A minibinder against a DUF1707 domain-containing protein

The target is a DUF1707 domain-containing protein from Nocardiopsaceae.

Target sequence: MSNGLSPARIRASDSDRERVAAALRAAVEDGRLDPAEFEERADRVYRARTLGELPPVLTDLLAPDQQPIRVDETPLAALFSPLRRSGRWVVRPRESALAVGATLELDLSDALLMRERVELTAVSVFGRIEVTVPEGVRVHIRGRSLLARRSSAVRAPRGGDAPVLEVSGLSLLGSVRIRTARRRGRLRRGRGRRTALE
Starting minibinder sequence: SDYYPPAEMSPVSFAALVRAAAEAMREGGGTAIGRLKVFIRALERELREADPDDDNHRAQLRYVLREARRKLRELEAQ

Co-folded model of the target and the binder:
């Protein structure tokens, strides 16, 4: 008998509803919705009580990987093709991440941790797993993992009651790297991001 | 679905995963589809040869096999 609570049944916050409302406004501005349809969908957003009620509002407007709220329980597995998980997604109490011949990027900067302590098992074979952790989350490396000491950019939070991400992992001919997110507000507006592809 | 992988991958399961991945890299050519096909075949063999009483190992192989098959279907549909 496990937990019983799924990501979709977590209560939505006002911020969660606003993320979806912003996407609706963008769809009106670019002509994909008319104002009447916007009103109907906005009403659904403001009445939503759970996270699971939010993605359906945008199903025909945004691909699953573009949804501002992600409650899907699709496994985190990059198998010979890359996978990135970012934005407002739910990290379950026990997550597994697998990269085989590919890179898996897990950006937890805006993620929702279901518990104050969540466990991540990261396995990489001929691959790379990169985990970005928001400020204020404590990272513990559990056991004698073969993690390639790539947590050098992890910053410990001050408080003793900070949420904890426990990481264990195995890697062969690859890497598992963990870092704490930088202050994105100032760097987000920098020119470097626009020239990274050159 | 309820196929949540075990909290930690067992050494037996990790070894099987490594063997299957290595075979895929050697025999699968340079494409994701080719590598996935070899990887799936190798995992099916690992599952057939697995200790029938090692439930955890068999469950971990089934989990990875299921995800590899799902990914192959996605790529072939593109």
């Amino acid at each position: 008998m496990s937990n019983g609570l799924s990501p979709a049944r977590i209560r939505a916050s006002d911020s969660d509803r606003e993320r979806v409302a912003a996407a609706l406004r963008a769809a009106v501005e670019d002509g994909r919705l008319d104002p009447a349809e916007f009103e109907e969908r906005a009403d659904r957003v403001y009445r939503a009580r759970t996270l699971g009620e939010l993605p359906p509002v945008l199903t025909d407007l945004l691909a699953p990987d573009q949804q501002p709220i992600r409650v899907d329980e699709t496994p985190l597995a990059a198998l010979f093709s890359p996978l990135r998980r970012s934005g407002r997604w739910v990290v379950r109490p026990r997550e597994s991440a697998l990269a085989v011949g590919a890179t898996l990027e897990l950006d937890l900067s805006d993620a929702l941790l279901m518990r104050e302590r969540v466990e991540l098992t990261a396995v990489s074979v001929f691959g790379r797993i990169e985990v970005t952790v928001p400020e204020g989350v404590r990272v513990h490396i559990r056991g004698r993992s073969l993690l390639a000491r790539r947590s050098s950019a992890v910053r410990a939070p001050r408080g003793g009651d900070a949420p904890v991400l426990e990481v264990s992992g195995l890697s062969l001919l690859g890497s598992v790297r963990i870092r704490t997110a930088r202050r994105r507000g100032r760097l987000r507006r920098g020119r470097g991001r626009r020239t990274a592809l050159e | 679905s309820d196929y949540y992988p075990p909290a930690e991958m067992s050494p037996v399961s990790f070894a099987a995963l490594v063997r299957a991945a290595a075979e895929a890299m050697r025999e699968g050519g340079g494409t994701a589809i080719g590598r996935l096909k070899v990887f799936i075949r190798a995992l099916e063999r690992e599952l057939r040869e697995a200790d029938p009483d090692d439930d955890n190992h068999r469950a971990q192989l089934r989990y990875v096999l299921r995800e590899a098959r799902r990914k192959l279907r996605e790529l072939e549909a593109q």

Every structure and every outcome described here is a computed prediction, not a laboratory measurement.

The first mutant, p.Glu8Ala/p.Phe14Arg, alters a loop residue and a residue on the binder's first helix. Compared with the starting design, which serves as the running best, its modelled interface deteriorates sharply. In the starting design, Phe14 lies against Val123, Val125, Leu170 and Leu172 of the target, while Glu8 only grazes the target's Thr121 and Ser168. The mutant is not placed on the target with any confidence, so there are no new contacts to compare. A charged arginine probably suits that greasy patch poorly, though the share of each change is unknown. The starting design is kept.

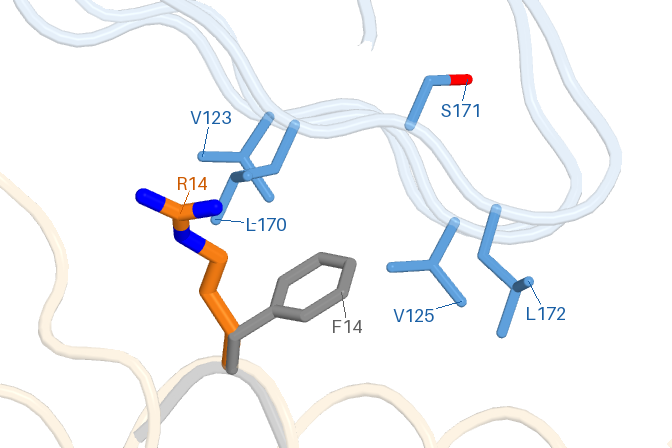
Close-up of p.Phe14Arg, with the old side chain in gray, the new one in orange and target residues Val123, Val125, Leu170, Ser171 and Leu172 in blue; the mutant is laid onto the earlier design's pose. Here and below, any dashes link polar atoms that lie close in one sampled model; only those that persist from model to model count as bonds in the text.

Next comes p.Tyr4Val/p.Leu17Arg/p.Leu36Ile, with one change in the loop, one on helix 1 and one on helix 2. Computed binding goes down by a wide margin. The binder's Tyr4 rests on the target's Arg92 and Arg94, and its side chain hydrogen-bonds to the backbone of Arg94. Leu17 touches the target's Val125, and Leu36 its Phe80. Valine cannot make tyrosine's hydrogen bond, and arginine brings charge to a valine contact; either could contribute. The model gives no reliable placement, and the running best is unchanged.

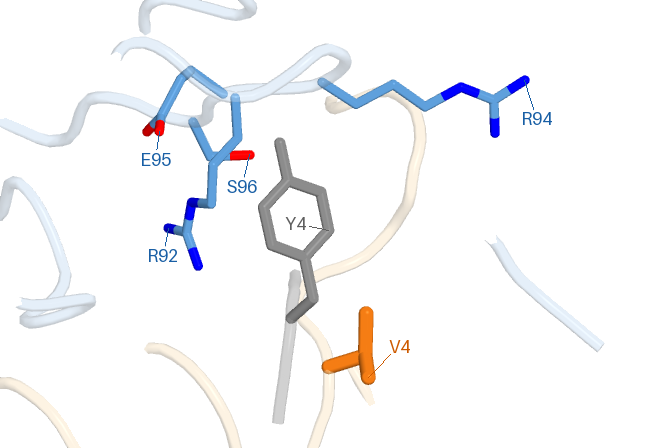
Close-up of p.Tyr4Val near target residues Arg92, Arg94, Glu95 and Ser96, with the mutant laid onto the earlier design's pose.

In p.Met9Arg/p.Met25His, a loop methionine and a helix 1 methionine are both replaced. The pair is predicted to be strongly harmful. Met9 sits on the target's Val123 and Met25 on its Phe126, both nonpolar contacts. The new side chains are more polar, which likely costs some of that fit, but the mutant's position on the target is too uncertain to show what they do. The running best stays.

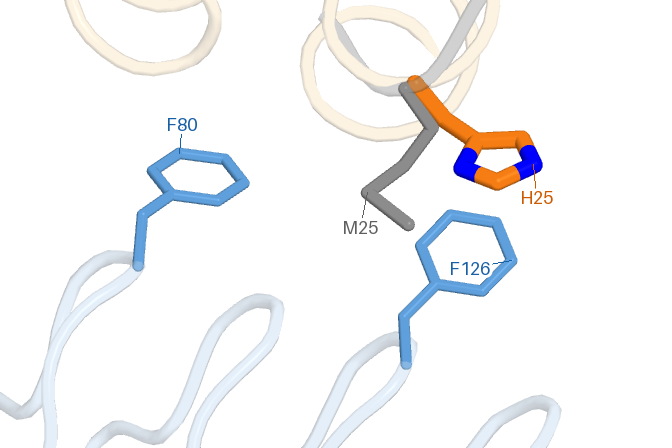
Close-up of p.Met25His near target residues Phe80 and Phe126, with the mutant laid onto the earlier design's pose.

The mutant p.Ala24Glu/p.Arg70Tyr changes helix 1 and helix 3. It is expected to reduce affinity greatly. Ala24 lies against the target's Phe80, whereas Arg70 has only a slight contact with the target's Thr74. Glutamate is larger than alanine and charged, a doubtful neighbour for a phenylalanine. No dependable pose emerges, so the part played by Tyr70 remains open, and the running best carries on.

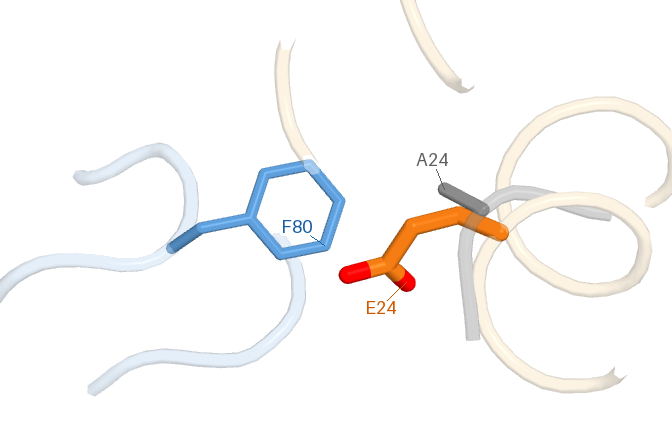
Close-up of p.Ala24Glu near target residue Phe80, with the mutant laid onto the earlier design's pose.

Three neighbouring loop residues change together in p.Pro5His/p.Pro6Ser/p.Ala7Val. The modelled interface deteriorates severely. Beforehand, Pro5 sits on the target's Ser96, Pro6 lightly brushes the same serine, and the backbone of Ala7 hydrogen-bonds to the target's Thr121. Replacing two prolines may loosen this stretch, since proline is the more rigid residue, but the three effects cannot be separated. With the mutant's placement unsettled, the running best is retained.

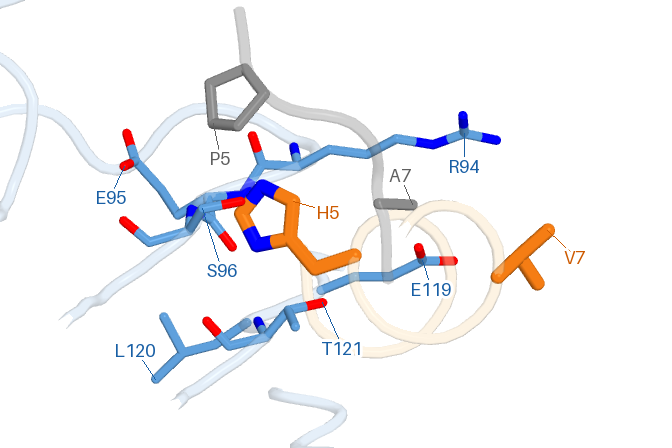
Close-up of p.Ala7Val and p.Pro5His near target residues Arg94, Glu95, Ser96, Glu119, Leu120 and Thr121, with the mutant laid onto the earlier design's pose.

The mutant p.Leu17Phe/p.Phe39Met exchanges nonpolar side chains on helices 1 and 2. Computed binding falls steeply. Leu17 contacts the target's Val125, and Phe39 covers its Phe80 and Val100. All the residues involved are nonpolar, so polarity is not the issue; the altered size and shape, and the loss of an aromatic ring at position 39, are likelier causes. The model is unsure where this binder sits, and the running best does not change.

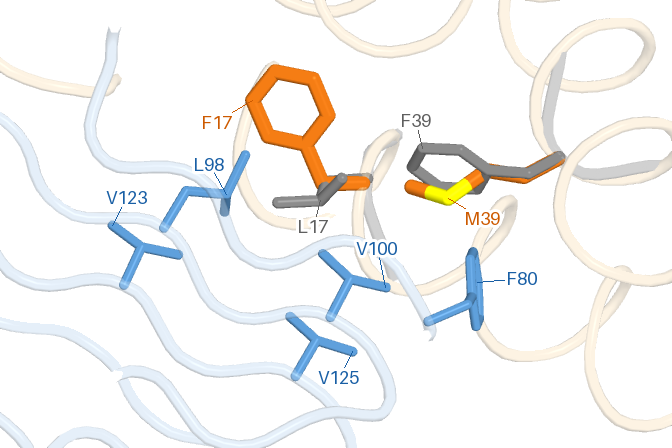
Close-up of p.Phe39Met and p.Leu17Phe near target residues Phe80, Leu98, Val100, Val123 and Val125, with the mutant laid onto the earlier design's pose.

Position 14 returns in p.Phe14Ile/p.Arg35Glu, alongside a charge reversal on helix 2. The combination is predicted to be very harmful. Phe14 covers the target's Val123, Val125, Leu170 and Leu172, and Arg35 lies along its Phe80. Isoleucine is still nonpolar but smaller and without a ring, so it may fill the patch less well. The charge reversal could matter too, and the lack of a trustworthy pose prevents a choice between them. The running best remains.

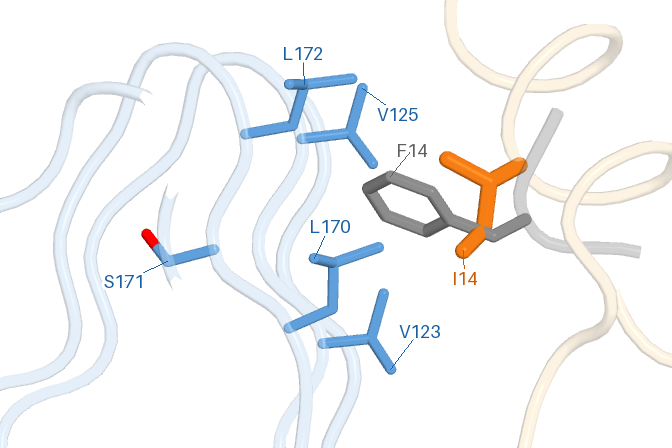
Close-up of p.Phe14Ile near target residues Val123, Val125, Leu170, Ser171 and Leu172.

The mutant p.Tyr4Ser/p.Met9Lys/p.Ala21Leu makes two loop changes and one on helix 1. Its modelled interface is much poorer. Tyr4 holds the target's Arg92 and Arg94, Met9 meets its Val123, and Ala21 rests on its Phe126. Serine gives up the aromatic ring, lysine puts charge beside a valine, and leucine is bulkier than alanine; any of these may hurt. The binder's position can't be pinned down, and the running best is left in place.

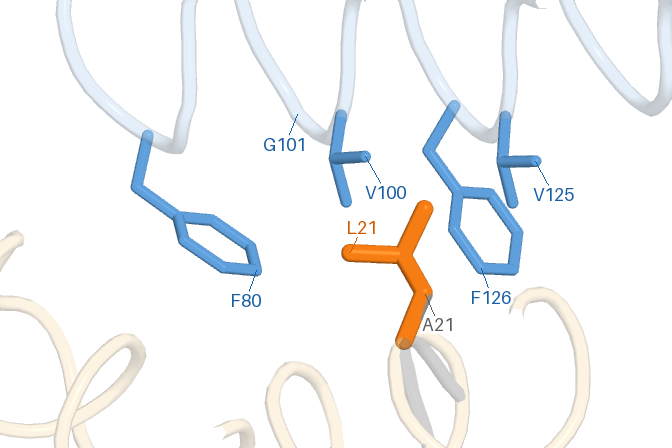
Close-up of p.Ala21Leu near target residues Phe80, Val100, Gly101, Val125 and Phe126, with the mutant laid onto the earlier design's pose.

With p.Ala7Val/p.Phe14Tyr/p.Ala21Pro, one loop residue and two helix 1 residues change. Affinity is expected to drop heavily. Ala7 gives a backbone hydrogen bond to the target's Thr121, Phe14 covers the valine and leucine patch, and Ala21 touches the target's Phe126. Proline tends to disrupt helices, which is a ready suspect, while tyrosine adds a polar hydroxyl where the target is nonpolar. The pose is again unreliable, and the running best stands.

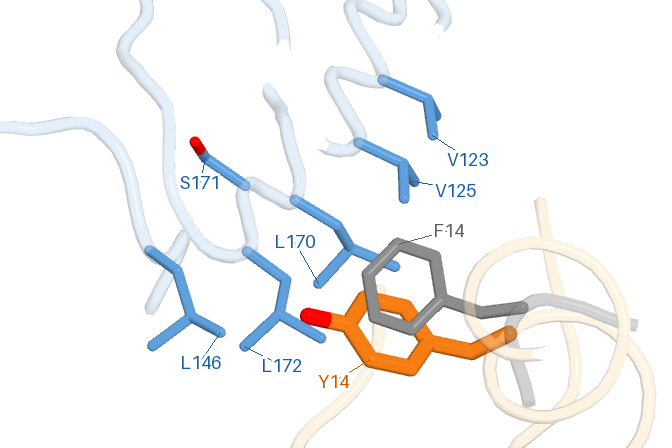
Close-up of p.Phe14Tyr near target residues Val123, Val125, Leu146, Leu170, Ser171 and Leu172, with the mutant laid onto the earlier design's pose.

The mutant p.Phe14His/p.Ala21Val changes two helix 1 residues. Computed binding goes down substantially. The contacts at stake are Phe14 with the target's Val123, Val125, Leu170 and Leu172, and Ala21 with its Phe126. Histidine keeps a ring but is smaller and more polar than phenylalanine, so it probably suits this patch less. Valine's extra bulk may also count. No firm placement is available for the mutant, and the running best is kept.

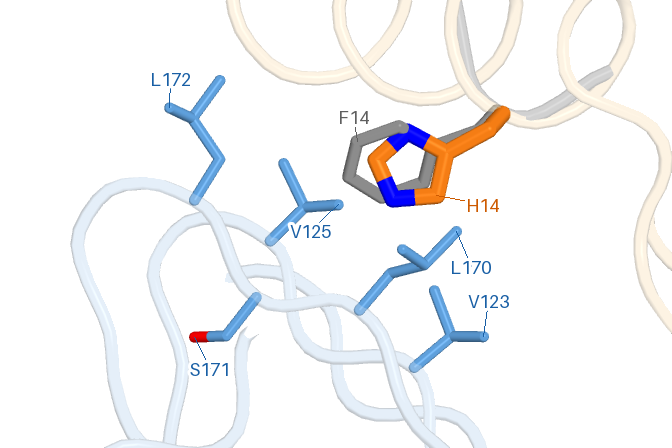
Close-up of p.Phe14His near target residues Val123, Val125, Leu170, Ser171 and Leu172, with the mutant laid onto the earlier design's pose.

In p.Pro6Leu/p.Leu36Ala/p.Ala59Glu, the changes fall in the loop, on helix 2 and on helix 3. The modelled interface improves greatly. Leu6 now rests on the target's Ser96, which Pro6 only brushed, while Ala36 keeps just a faint touch on the target's Phe80. Residue 59 has no steady target contact before or after. Pro5 loses its contact with Ser96, and Ala7 its hydrogen bond to Thr121. The contacts alone do not explain so large a gain, and the three changes are not separated. This mutant becomes the running best.

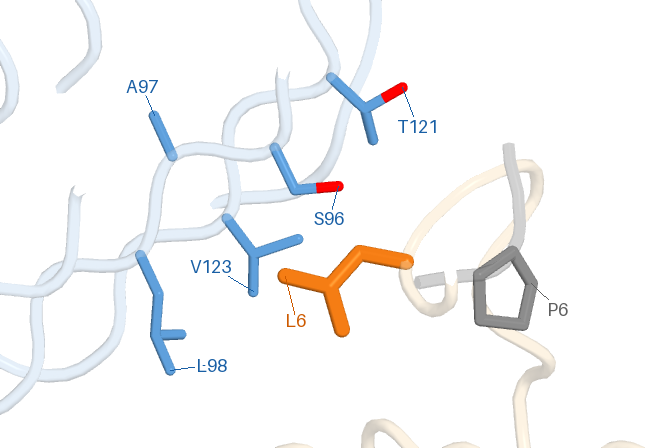
Close-up of p.Pro6Leu near target residues Ser96, Ala97, Leu98, Thr121 and Val123, with the old binder laid onto the new pose.

Built on that design, p.Tyr4Trp/p.Glu67Leu alters the loop and helix 3. The pair is predicted to be helpful. Tyr4 had been lying on the target's Arg94; Trp4 has only a slight contact with its Ser96. Position 67 touches the target's Pro75 both before and after, and Arg70 now reaches that proline as well. Nonpolar leucine plausibly suits proline better than charged glutamate does, though the tryptophan's share is unclear. Both changes are carried forward in the new running best.

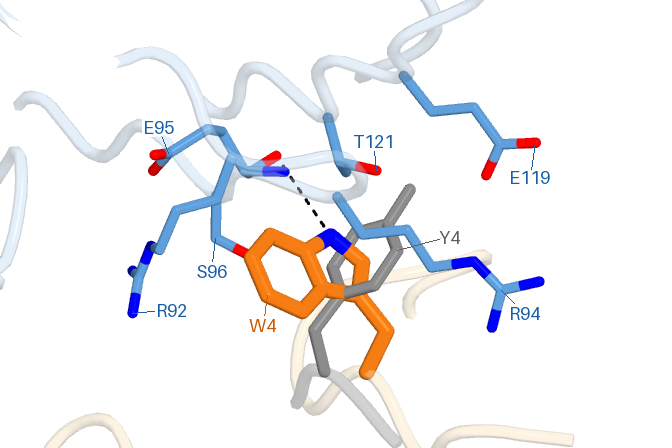
Close-up of p.Tyr4Trp near target residues Arg92, Arg94, Glu95, Ser96, Glu119 and Thr121.

The mutant p.Pro5Asp/p.Lys71Arg places an acid in the loop and swaps one basic residue for another on helix 3. Computed binding goes down. Asp5 forms a salt bridge with the target's Arg94, where Pro5 had no steady contact. Arg71 still lies on the target's Leu79 but lacks the hydrogen bond Lys71 made to Ser81. Phe39 gains Leu79 and Tyr63 gains Ser96, while Met25 lets go of the target's Phe126. Those losses may outweigh the new salt bridge. The running best is unchanged.

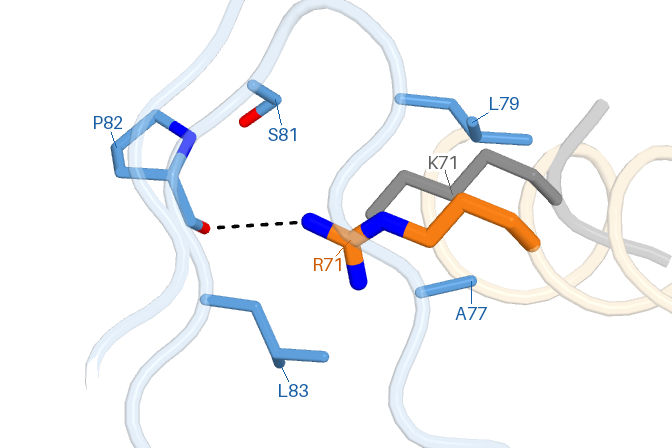
Close-up of p.Lys71Arg near target residues Ala77, Leu79, Ser81, Pro82 and Leu83.

The same two changes are joined by one on helix 1 in p.Pro5Asp/p.Ala21Gly/p.Lys71Arg. This mutant, too, is expected to reduce affinity relative to the running best. Asp5 again pairs with the target's Arg94. Arg71 hydrogen-bonds to the backbone of the target's Ala77 and lies on Ala77, Leu79 and Leu83, but the bond to Ser81 is gone. Gly21 barely meets the target's Val100 and Phe126, where Ala21 sat firmly on Val125 and Phe126. Phe14 gains Ser171 and Tyr63 gains Ser96, yet Met25 again loses Phe126. Glycine's missing side chain probably weakens the helix 1 contact. The running best holds.

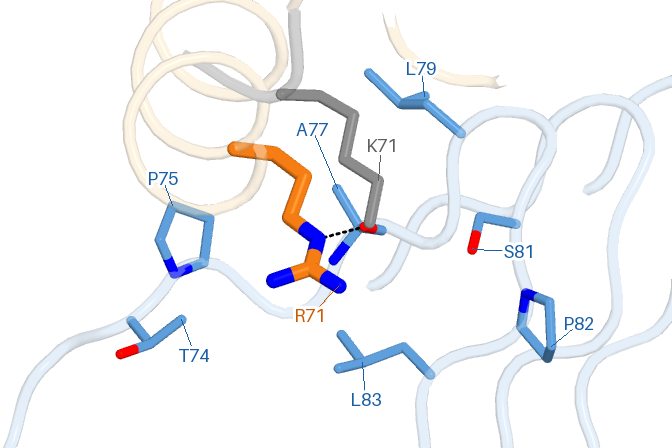
Close-up of p.Lys71Arg, made together with p.Pro5Asp and p.Ala21Gly, near target residues Thr74, Pro75, Ala77, Leu79, Ser81, Pro82 and Leu83.

The mutant p.Met25Leu/p.Ala36Tyr changes helix 1 and helix 2. Its modelled interface deteriorates. Leu25 keeps the contacts of Met25 with the target's Phe80 and Phe126, and Tyr36 adds packing on Leu79 and Phe80 plus a hydrogen bond to the backbone of Leu79. Met9, Phe14 and Val18 gain the target's Val123, Ser171 and Phe126 respectively. Against this, Ala21 loses Val125, Ala32 loses Phe80 and Arg70 loses Pro75. The bulky tyrosine may shift the helices, but the contacts do not settle the matter. The running best is not replaced.

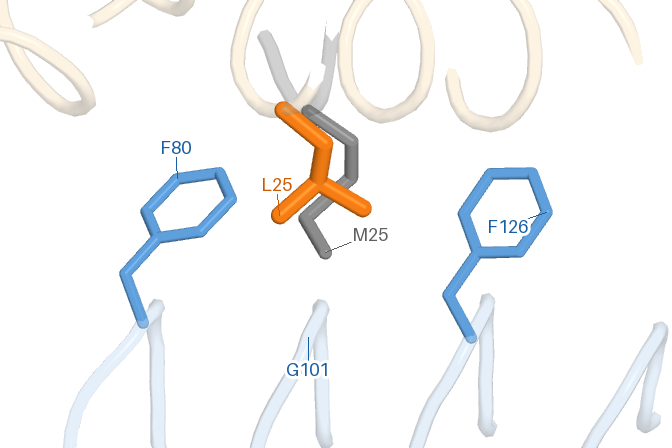
Close-up of p.Met25Leu near target residues Phe80, Gly101 and Phe126.

The overall best is therefore the mutant that added p.Tyr4Trp/p.Glu67Leu to p.Pro6Leu/p.Leu36Ala/p.Ala59Glu. It is predicted to be far better than the starting design, with a confidently modelled interface.

Final minibinder sequence: SDYWPLAEMSPVSFAALVRAAAEAMREGGGTAIGRAKVFIRALERELREADPDDDNHREQLRYVLRLARRKLRELEAQ

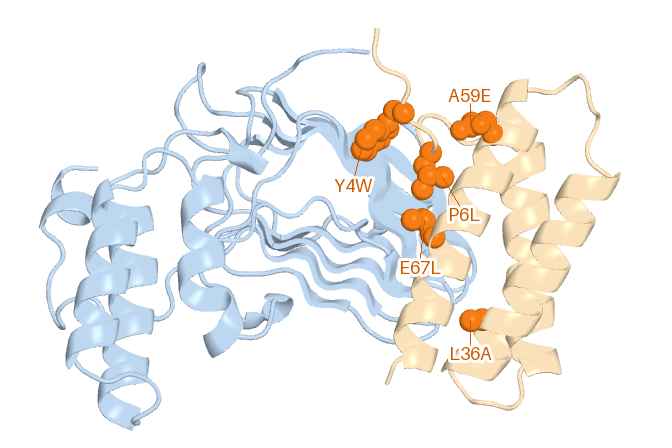
The whole final complex, with the target in pale blue, the binder in pale orange and the side chains that differ from the start shown as orange spheres.

What the predictions favor is a mostly nonpolar binder face matched to the target's exposed valines, leucines and phenylalanines. Phe14 is the clearest case: it covers Val123, Val125, Leu170 and Leu172, and arginine, isoleucine, tyrosine and histidine all appear in much poorer mutants, though always with other changes. Leu17 and Val18 extend this contact, and position 17 fares badly as arginine or phenylalanine. Around the target's Phe80 and Phe126, small residues at 21, 22, 24 and 32 let the helices sit close. At 21, alanine looks preferable to leucine, valine, proline or glycine. Met25 and Phe39 are best left alone, and alanine at 36 belongs to the best design, while isoleucine and tyrosine there do not.

At the edges, the needs differ. Leucine at 6 and 67 accompanies the gains, meeting the target's Ser96 and Pro75, and Lys71 reaches Leu79 and Ser81 in a way arginine does not reproduce. The things to avoid are charge facing the nonpolar patch, extra bulk where a helix sits close, and trust in a single new polar contact: the salt bridge from Asp5 to the target's Arg94 appears in two mutants, both predicted to be worse. Because every mutant combines changes, these remain leanings for each position, not isolated effects.